Mutating a minibinder against an SRCR domain-containing protein from Xylariales

A phenylalanine on a strand, with several aspartates nearby, marks the binding site on this SRCR domain-containing protein from Xylariales. To one side lies a leucine-rich helix near the target's N-terminus. The binder is a 66-residue miniprotein with three helices. Every structure and binding effect described here is a computer prediction, not a measurement.

Target sequence: MLLKPILTLLLAVTTGLPSQEHIPNANITWTGRAGEGGDILSLTGLNLQHIEAQLRETNSEFSWSQTIEPGYGNSLAESDVLCDMSWNPSFASVFHIRQGIAYLHKIHGDCTNGPGPGNCSRVSCSYHSGIWFCNDNPHPVSVPCSTFGDRAWDIIQKCYSLGESPDDLVHGQVFDTDGWNVIVAGADC

Starting binder: SREEQVRKKLELFRRLFSKMREKREENGEDEDDLEAFMQTALARLSSIFSEEELEENEEDLEEIMQ

Modelled complex:
């Protein structure tokens, strides 16, 4: 009963959701400390690499491995993985997604996306293989940035496809109960 | 098959919606939170199902969200 009016409303607000043509990309905010004893910073950029570049303007030897707090995840670790996305994005290389996972696991602090639905930021891209953090809430959401590495790993474990040697392929989407999700798919990079 | 893919999607959404509802109940229910909760759930439906799949499975989805 409620679904029919809800479906009509849903169709009216779905223009931004992922599609076969592209995944939207929005600015992302990192909140954390760039080193021991430093102040909590809040920096916004097109992606984490742009934020990394901002940090290197202040400290040319900056590395994500130097970051500490404040980000401690408050989301449940349980997640639901979808491998057969209806919009059928291109496949990513498992090898290069694992590089993206390693990159994300170095980062301490929180990543924040603005209101959705479908508000996605690309948090990693390596050799045509991307990882996105997406917010479907009507309000901003903050998640420890390293969590996206864990979710991308969950996607690999569930959705892995044997490819032609040496590269295996993967694409997938994993949903969190706090209204955000992670996408692994092919990308232009 | 398509039927099996849709069944898996329905089960995924059922688990996700149940967990979302359970977490909302743990944090206390509020009318403003209910509106945000429903908008998020609807966005999840759109992410998981095509428009055709939503129309074809309306009854099952209504049962899940009741």
């Amino acid at each position: 009963m409620l679904l029919k009016p809800i479906l009509t409303l849903l169709l009216a607000v779905t223009t931004g959701l992922p599609s076969q043509e592209h995944i939207p990309n929005a600015n992302i905010t990192w909140t954390g400390r760039a080193g021991e004893g430093g102040d909590i910073l809040s920096l916004t950029g097109l992606n984490l690499q742009h934020i990394e570049a901002q940090l290197r303007e202040t400290n040319s030897e900056f590395s994500w491995s130097q970051t500490i707090e404040p980000g401690y995840g408050n989301s449940l670790a349980e997640s639901d993985v979808l491998c057969d996305m209806s919009w059928n994005p291109s496949f990513a290389s498992v090898f290069h997604i694992r590089q993206g996972i390693a990159y994300l696991h170095k980062i301490h602090g929180d990543c924040t996306n603005g209101p959705g639905p479908g508000n996605c930021s690309r948090v990693s891209c390596s050799y045509h293989s991307g990882i996105w953090f997406c917010n479907d809430n009507p309000h901003p959401v903050s998640v420890p940035c390293s969590t996206f590495g864990d979710r991308a790993w969950d996607i690999i474990q569930k959705c892995y496809s044997l490819g032609e040697s040496p590269d295996d392929l993967v694409h997938g989407q994993v949903f969190d109960t706090d209204g955000w999700n992670v996408i692994v798919a092919g990308a232009d990079c | 098959s398509r039927e099996e893919q849709v069944r898996k999607k329905l089960e995924l959404f059922r688990r996700l919606f149940s967990k979302m509802r359970e977490k909302r109940e743990e944090n206390g229910e509020d009318e403003d939170d209910l509106e945000a909760f429903m908008q998020t759930a609807l966005a999840r439906l759109s992410s998981i199902f095509s428009e055709e799949e939503l129309e074809e499975n309306e009854e099952d989805l209504e049962e899940i969200m009741q």

The phenylalanine is target F175. Binder helix 1 runs past it and target D80, L82 and T177, helix 2 faces it and target D136 to P138, and helix 3 meets the leucine-rich helix. All mutations are in the binder. Each variant is built on and compared with the reference, the best design so far.

1. R44->E with E51->D is predicted to be very harmful. In the reference, R44 on helix 2 forms a salt bridge with target D136, packs against F175 and G179, and hydrogen-bonds to the target backbone, while E51 on helix 3 touches target L11. The variant cannot be placed reliably. Glutamate beside D136 would turn attraction into repulsion, a plausible cause, though the two mutations are not separated.

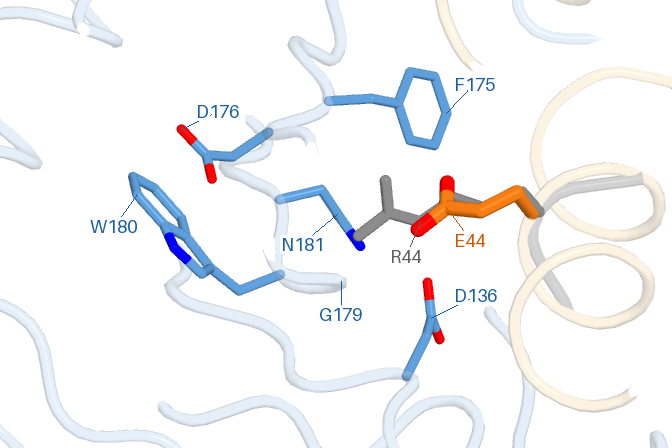
R44->E laid onto the reference pose near target D136, F175 and G179, with the old side chain gray, the new one orange and target residues blue. The close-ups each come from a single predicted structure, whose polar contacts are dashed; a bond that most other predictions lack is treated as absent in the text.

2. With K9->R, L16->M and K23->Y, all on helix 1, predicted binding is weaker. The original residues rest on target L82, on F175 and T177, and on D178, respectively. Tyrosine cannot keep the salt bridge from K23 to target D178, but with no dependable model of the variant, the cause stays open.

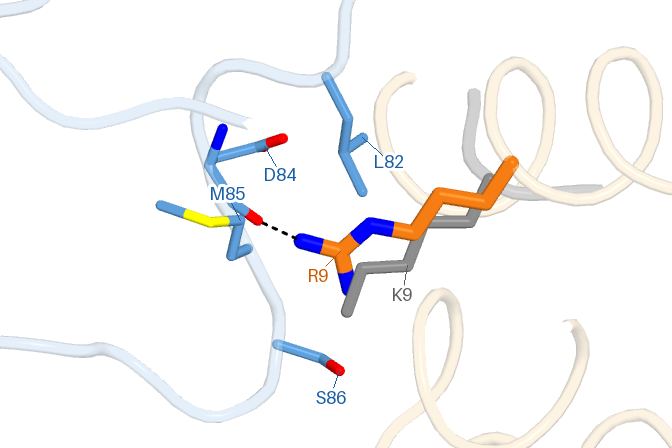
K9->R with target L82, D84 and S86.

3. The combination R15->Q, A43->I and E58->I is far inferior by the score. It removes the charge that pairs with target D80, puts a branched side chain where a small alanine meets target D136, and replaces a glutamate lying against target L3, K4 and L7. Crowding near D136 is one possibility, but the binding mode is too uncertain to tell.

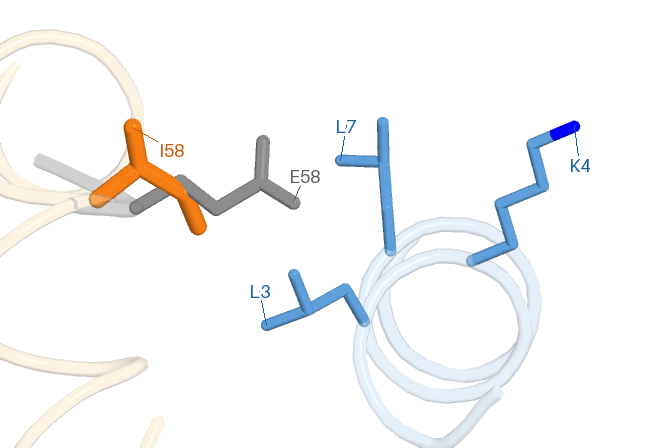
E58->I with target L3, K4 and L7.

4. Q39->Y and L42->H, on helix 2, are together predicted to be helpful. Q39 only grazes target P138, whereas tyrosine lies against V13, G116, P117, N137 and P138 and hydrogen-bonds to the G116 backbone. H42 keeps leucine's contact with target I6 and adds L10, which binder S46 stops packing against. The rings may help by covering more nonpolar surface. This variant becomes the reference.

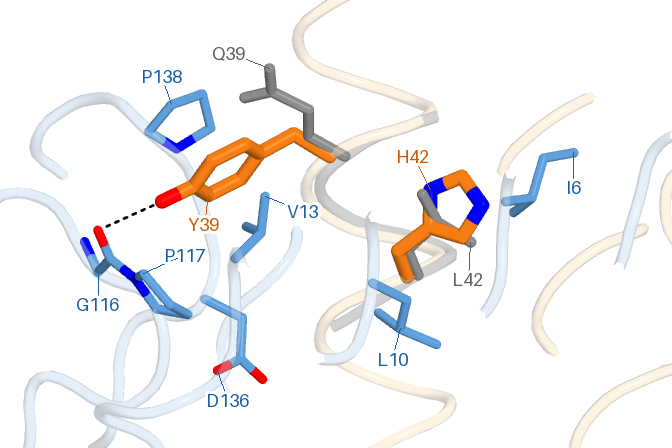
Q39->Y and L42->H with target I6, L10, V13, P117 and P138.

5. Predicted binding is much stronger with R44->M and S47->Q. Methionine gives up arginine's hydrogen bonds to the target backbone but still packs on F175 and G179. Serine touches target F175; the longer glutamine also reaches L17 and hydrogen-bonds to D136 and Q173. The pair seems to divide the work well, with a nonpolar chain against the ring and an amide serving its polar neighbours. Both mutations are carried forward.

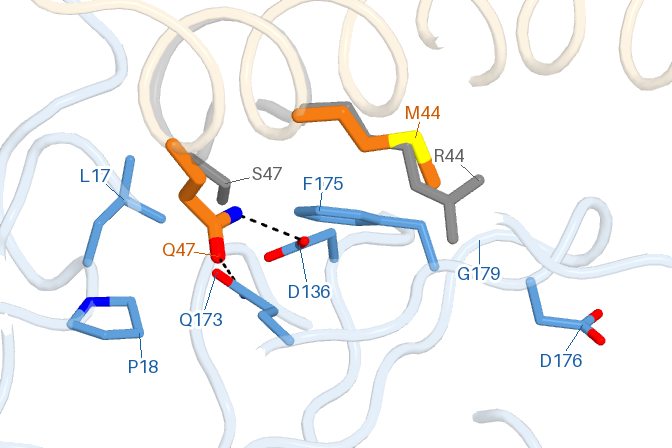
S47->Q and R44->M with target L17, D136, Q173, F175 and G179.

6. S46->G with L61->I is predicted to be harmless but brings no gain, so the reference stays. Position 46 brushes the target's L10 and L17 as either residue, and position 61 loses only a faint touch on target I6. Binder M38 and M44 also lose their packing on target L3 and F175, without an evident cost.

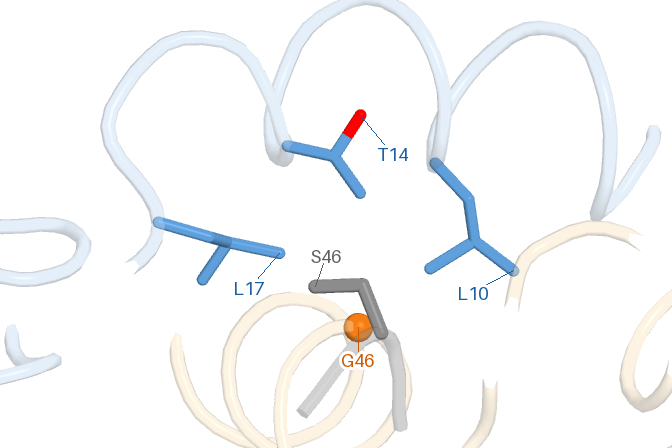
S46->G with target L10, T14 and L17.

7. E51->D and E55->R leave the score about level and are not adopted. On helix 3, E51 skims target L11 and E55 lies on target L7; neither replacement holds a steady contact. These contacts appear dispensable. That E51->D is tolerated here also points to R44->E as the likelier problem in variant 1.

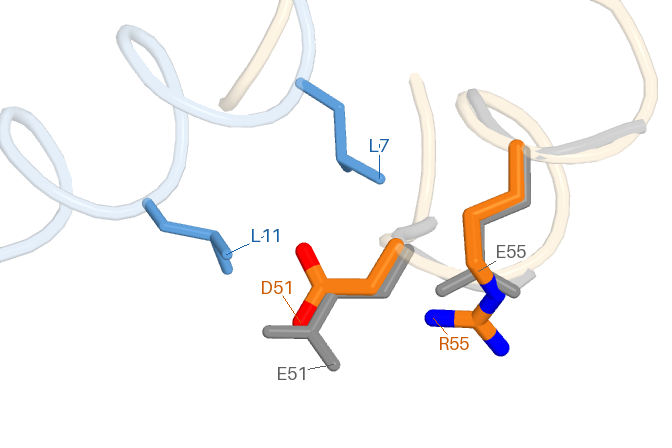
E55->R and E51->D with target L7 and L11.

8. M44->P with E51->F makes predicted binding much weaker, and no trustworthy pose emerges. M44 sits against target F175 and G179, while E51 has just a marginal contact with target L11. Proline lacks the backbone NH that a helix needs, so it could distort helix 2 at the heart of the interface. The phenylalanine may also contribute.

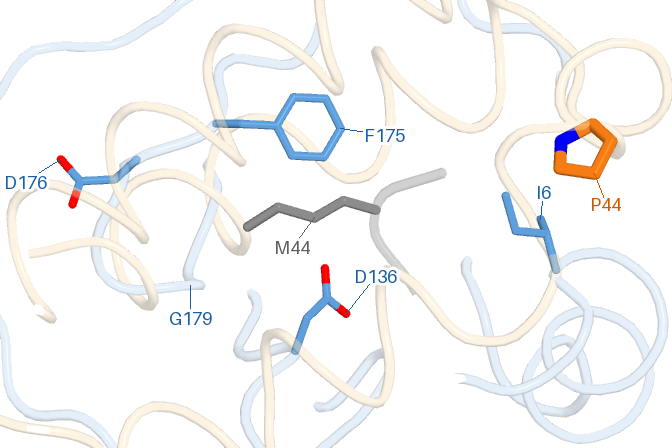
M44->P laid onto the reference pose near target D136, F175 and G179.

9. For R15->E with E31->S, predicted binding is essentially unchanged, and the reference is kept. Position 31 has no lasting target contact either way. Position 15 trades its salt bridge with target D80 for a like charge close by, and binder M38 slips off target L3. The contacts do not explain the tolerance, but it suggests that this salt bridge matters little.

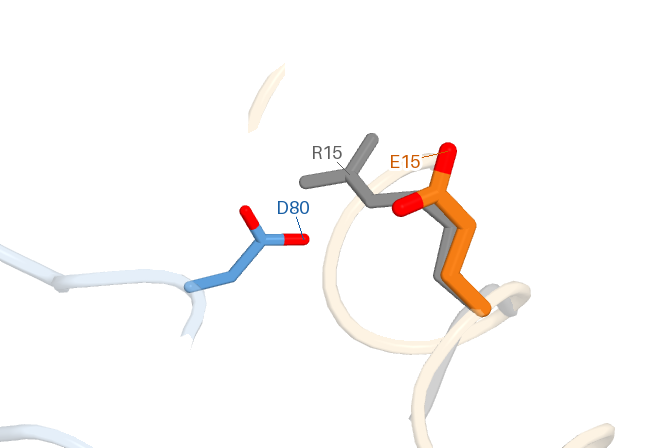
R15->E with target D80.

10. A43->M, S50->T and E58->A give a variant that is inferior by the score. Methionine keeps alanine's contact with target D136 and adds P117; positions 50 and 58 are peripheral before and after. Elsewhere, binder T40 loses its packing on target D136 and G179, and K23 its hydrogen bond to target T177. Extra bulk at 43 may push helix 2 out of place, which would also fit variant 3.

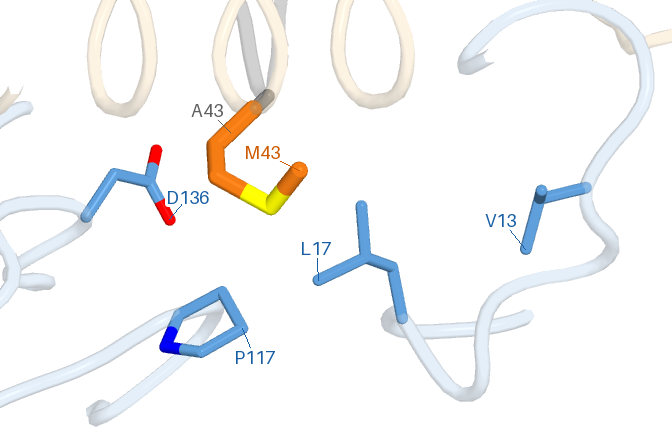
A43->M with target V13, L17, P117 and D136.

11. Q5->I, L16->M and Y39->Q are jointly predicted to be helpful. I5 packs on target D84, which glutamine hardly reached, and binder K9 gains packing and a backbone hydrogen bond there. The flexible M16 adds target D80 and D176 to leucine's F175 and T177. Meanwhile, Q39 gives up tyrosine's packing on target P117 and P138, and M44 leaves target G179. Better seating of helix 1 seems to outweigh these losses, although L16->M also appears in the weaker variant 2 and cannot be credited alone. This is the new reference.

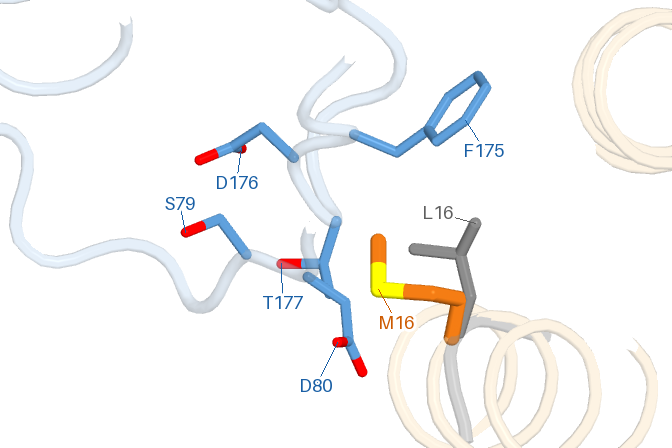
L16->M with target D80, F175, D176 and T177.

12. The pair S46->D and E55->K is predicted to be harmless, with no advantage to carry forward. D46 settles against target L17 and binder Q47 gains target P18. In exchange, K55 leaves target L7, and binder M38 and L54 lose target L3 and L10. Small gains and losses around the target's N-terminal segment appear to cancel.

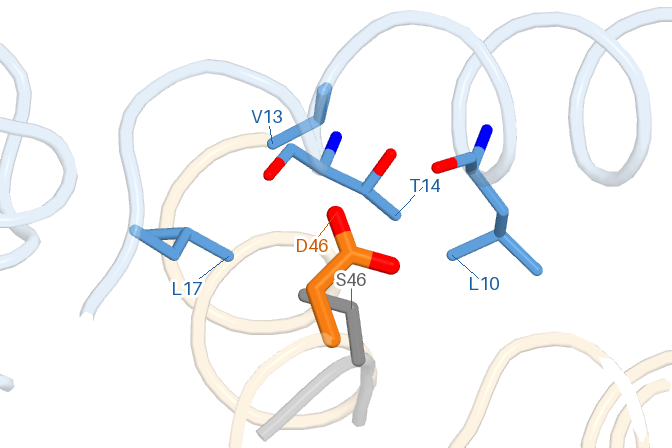
S46->D with target L10, V13, T14 and L17.

13. Predicted binding weakens with Q47->V and F49->L. Valine retains the contact with target F175 and the backbone hydrogen bond to S86, but it misses L17 and cannot hydrogen-bond to D136 or Q173. In the following binder loop, position 49 loses its own backbone bond to target S86. Binder K9 and T40 also let go of target D84 and D136. The result suggests that nonpolar contact alone is not enough at 47, though F49->L may share the cost.

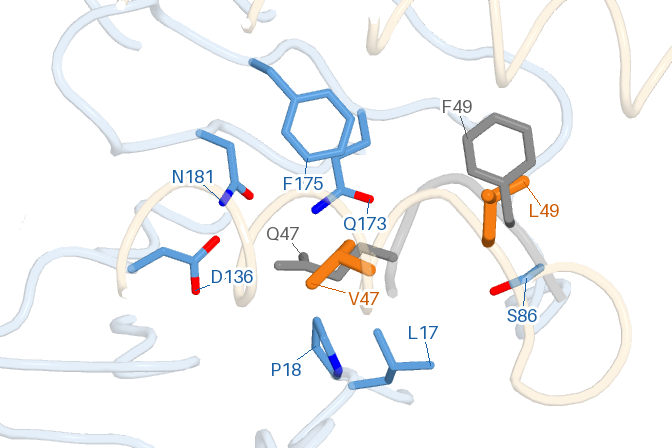
Q47->V and F49->L with target L17, S86, D136, Q173 and F175.

14. M20->A, K23->N and T40->Y are predicted to be harmful as a set. The shorter residues at 20 and 23 no longer reach target T177, and the salt bridge from 23 to target D178 disappears. Y40 still packs on target D136 and G179 but lacks threonine's hydrogen bond to N137. Binder K9 and M16 lose target D84 and D80. New contacts, including a salt bridge from binder K19 to D178, apparently do not compensate.

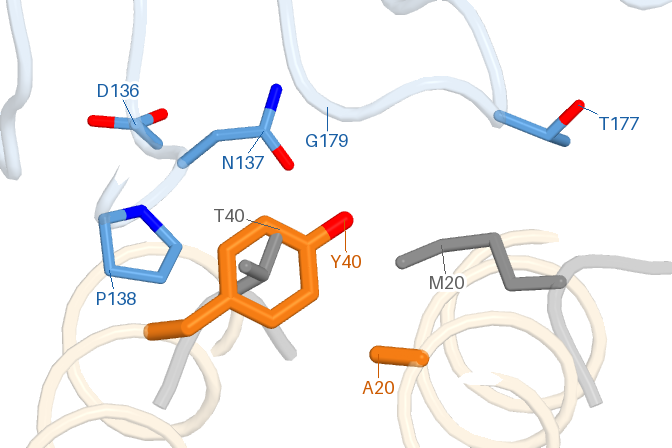
T40->Y and M20->A with target D136, N137, T177 and G179.

15. K9->Y with L54->F is far inferior by the score. In the reference, K9 lies along target L82 and D84 and hydrogen-bonds to the D84 backbone, while L54 packs on target L10. Rigid aromatic rings may fit one or both sites poorly, but the variant has no reliable pose in which to check this.

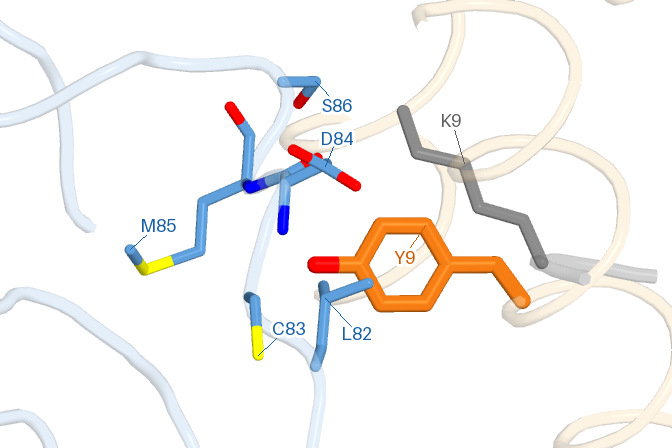
K9->Y laid onto the reference pose near target L82, D84 and S86.

The best design overall is variant 11, which carries Q5->I, L16->M, L42->H, R44->M and S47->Q, with position 39 back at glutamine. Its predicted binding is much stronger than that of the starting design, and its interface is modelled with confidence.

Final binder: SREEIVRKKLELFRRMFSKMREKREENGEDEDDLEAFMQTAHAMLSQIFSEEELEENEEDLEEIMQ

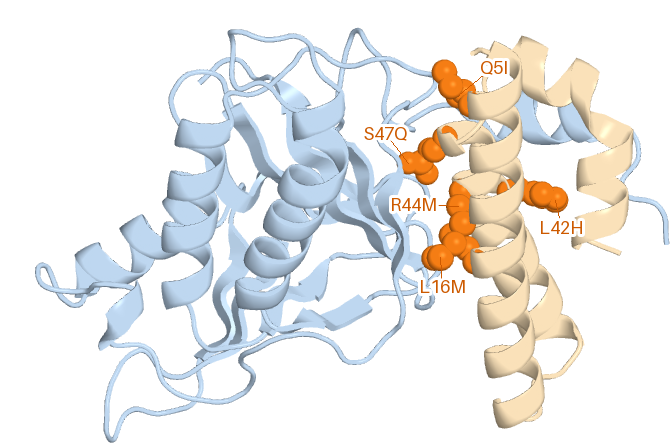
The whole final complex, with the target pale blue, the binder pale orange and side chains that differ from the start as orange spheres.

The predictions favor a binder that surrounds target F175 with nonpolar side chains, here M16, M44 and I48, beside a glutamine at 47 that hydrogen-bonds to target D136 and Q173. On helix 1, they favor I5 and K9 against target D84, and long side chains at 20 and 23 that reach target T177 and D178. On helix 2, they favor small residues at 40 and 43 near target D136, and histidine at 42 against the leucine-rich helix. Binder positions 15, 31, 46, 55 and 61 tolerate the changes tried.

Because mutations come in groups, each preference is an inference. With that limit, the predictions argue against glutamate or proline at 44, bulk at 43, valine at 47, shortening 20 and 23, and placing aromatic rings at 9 and 54 together.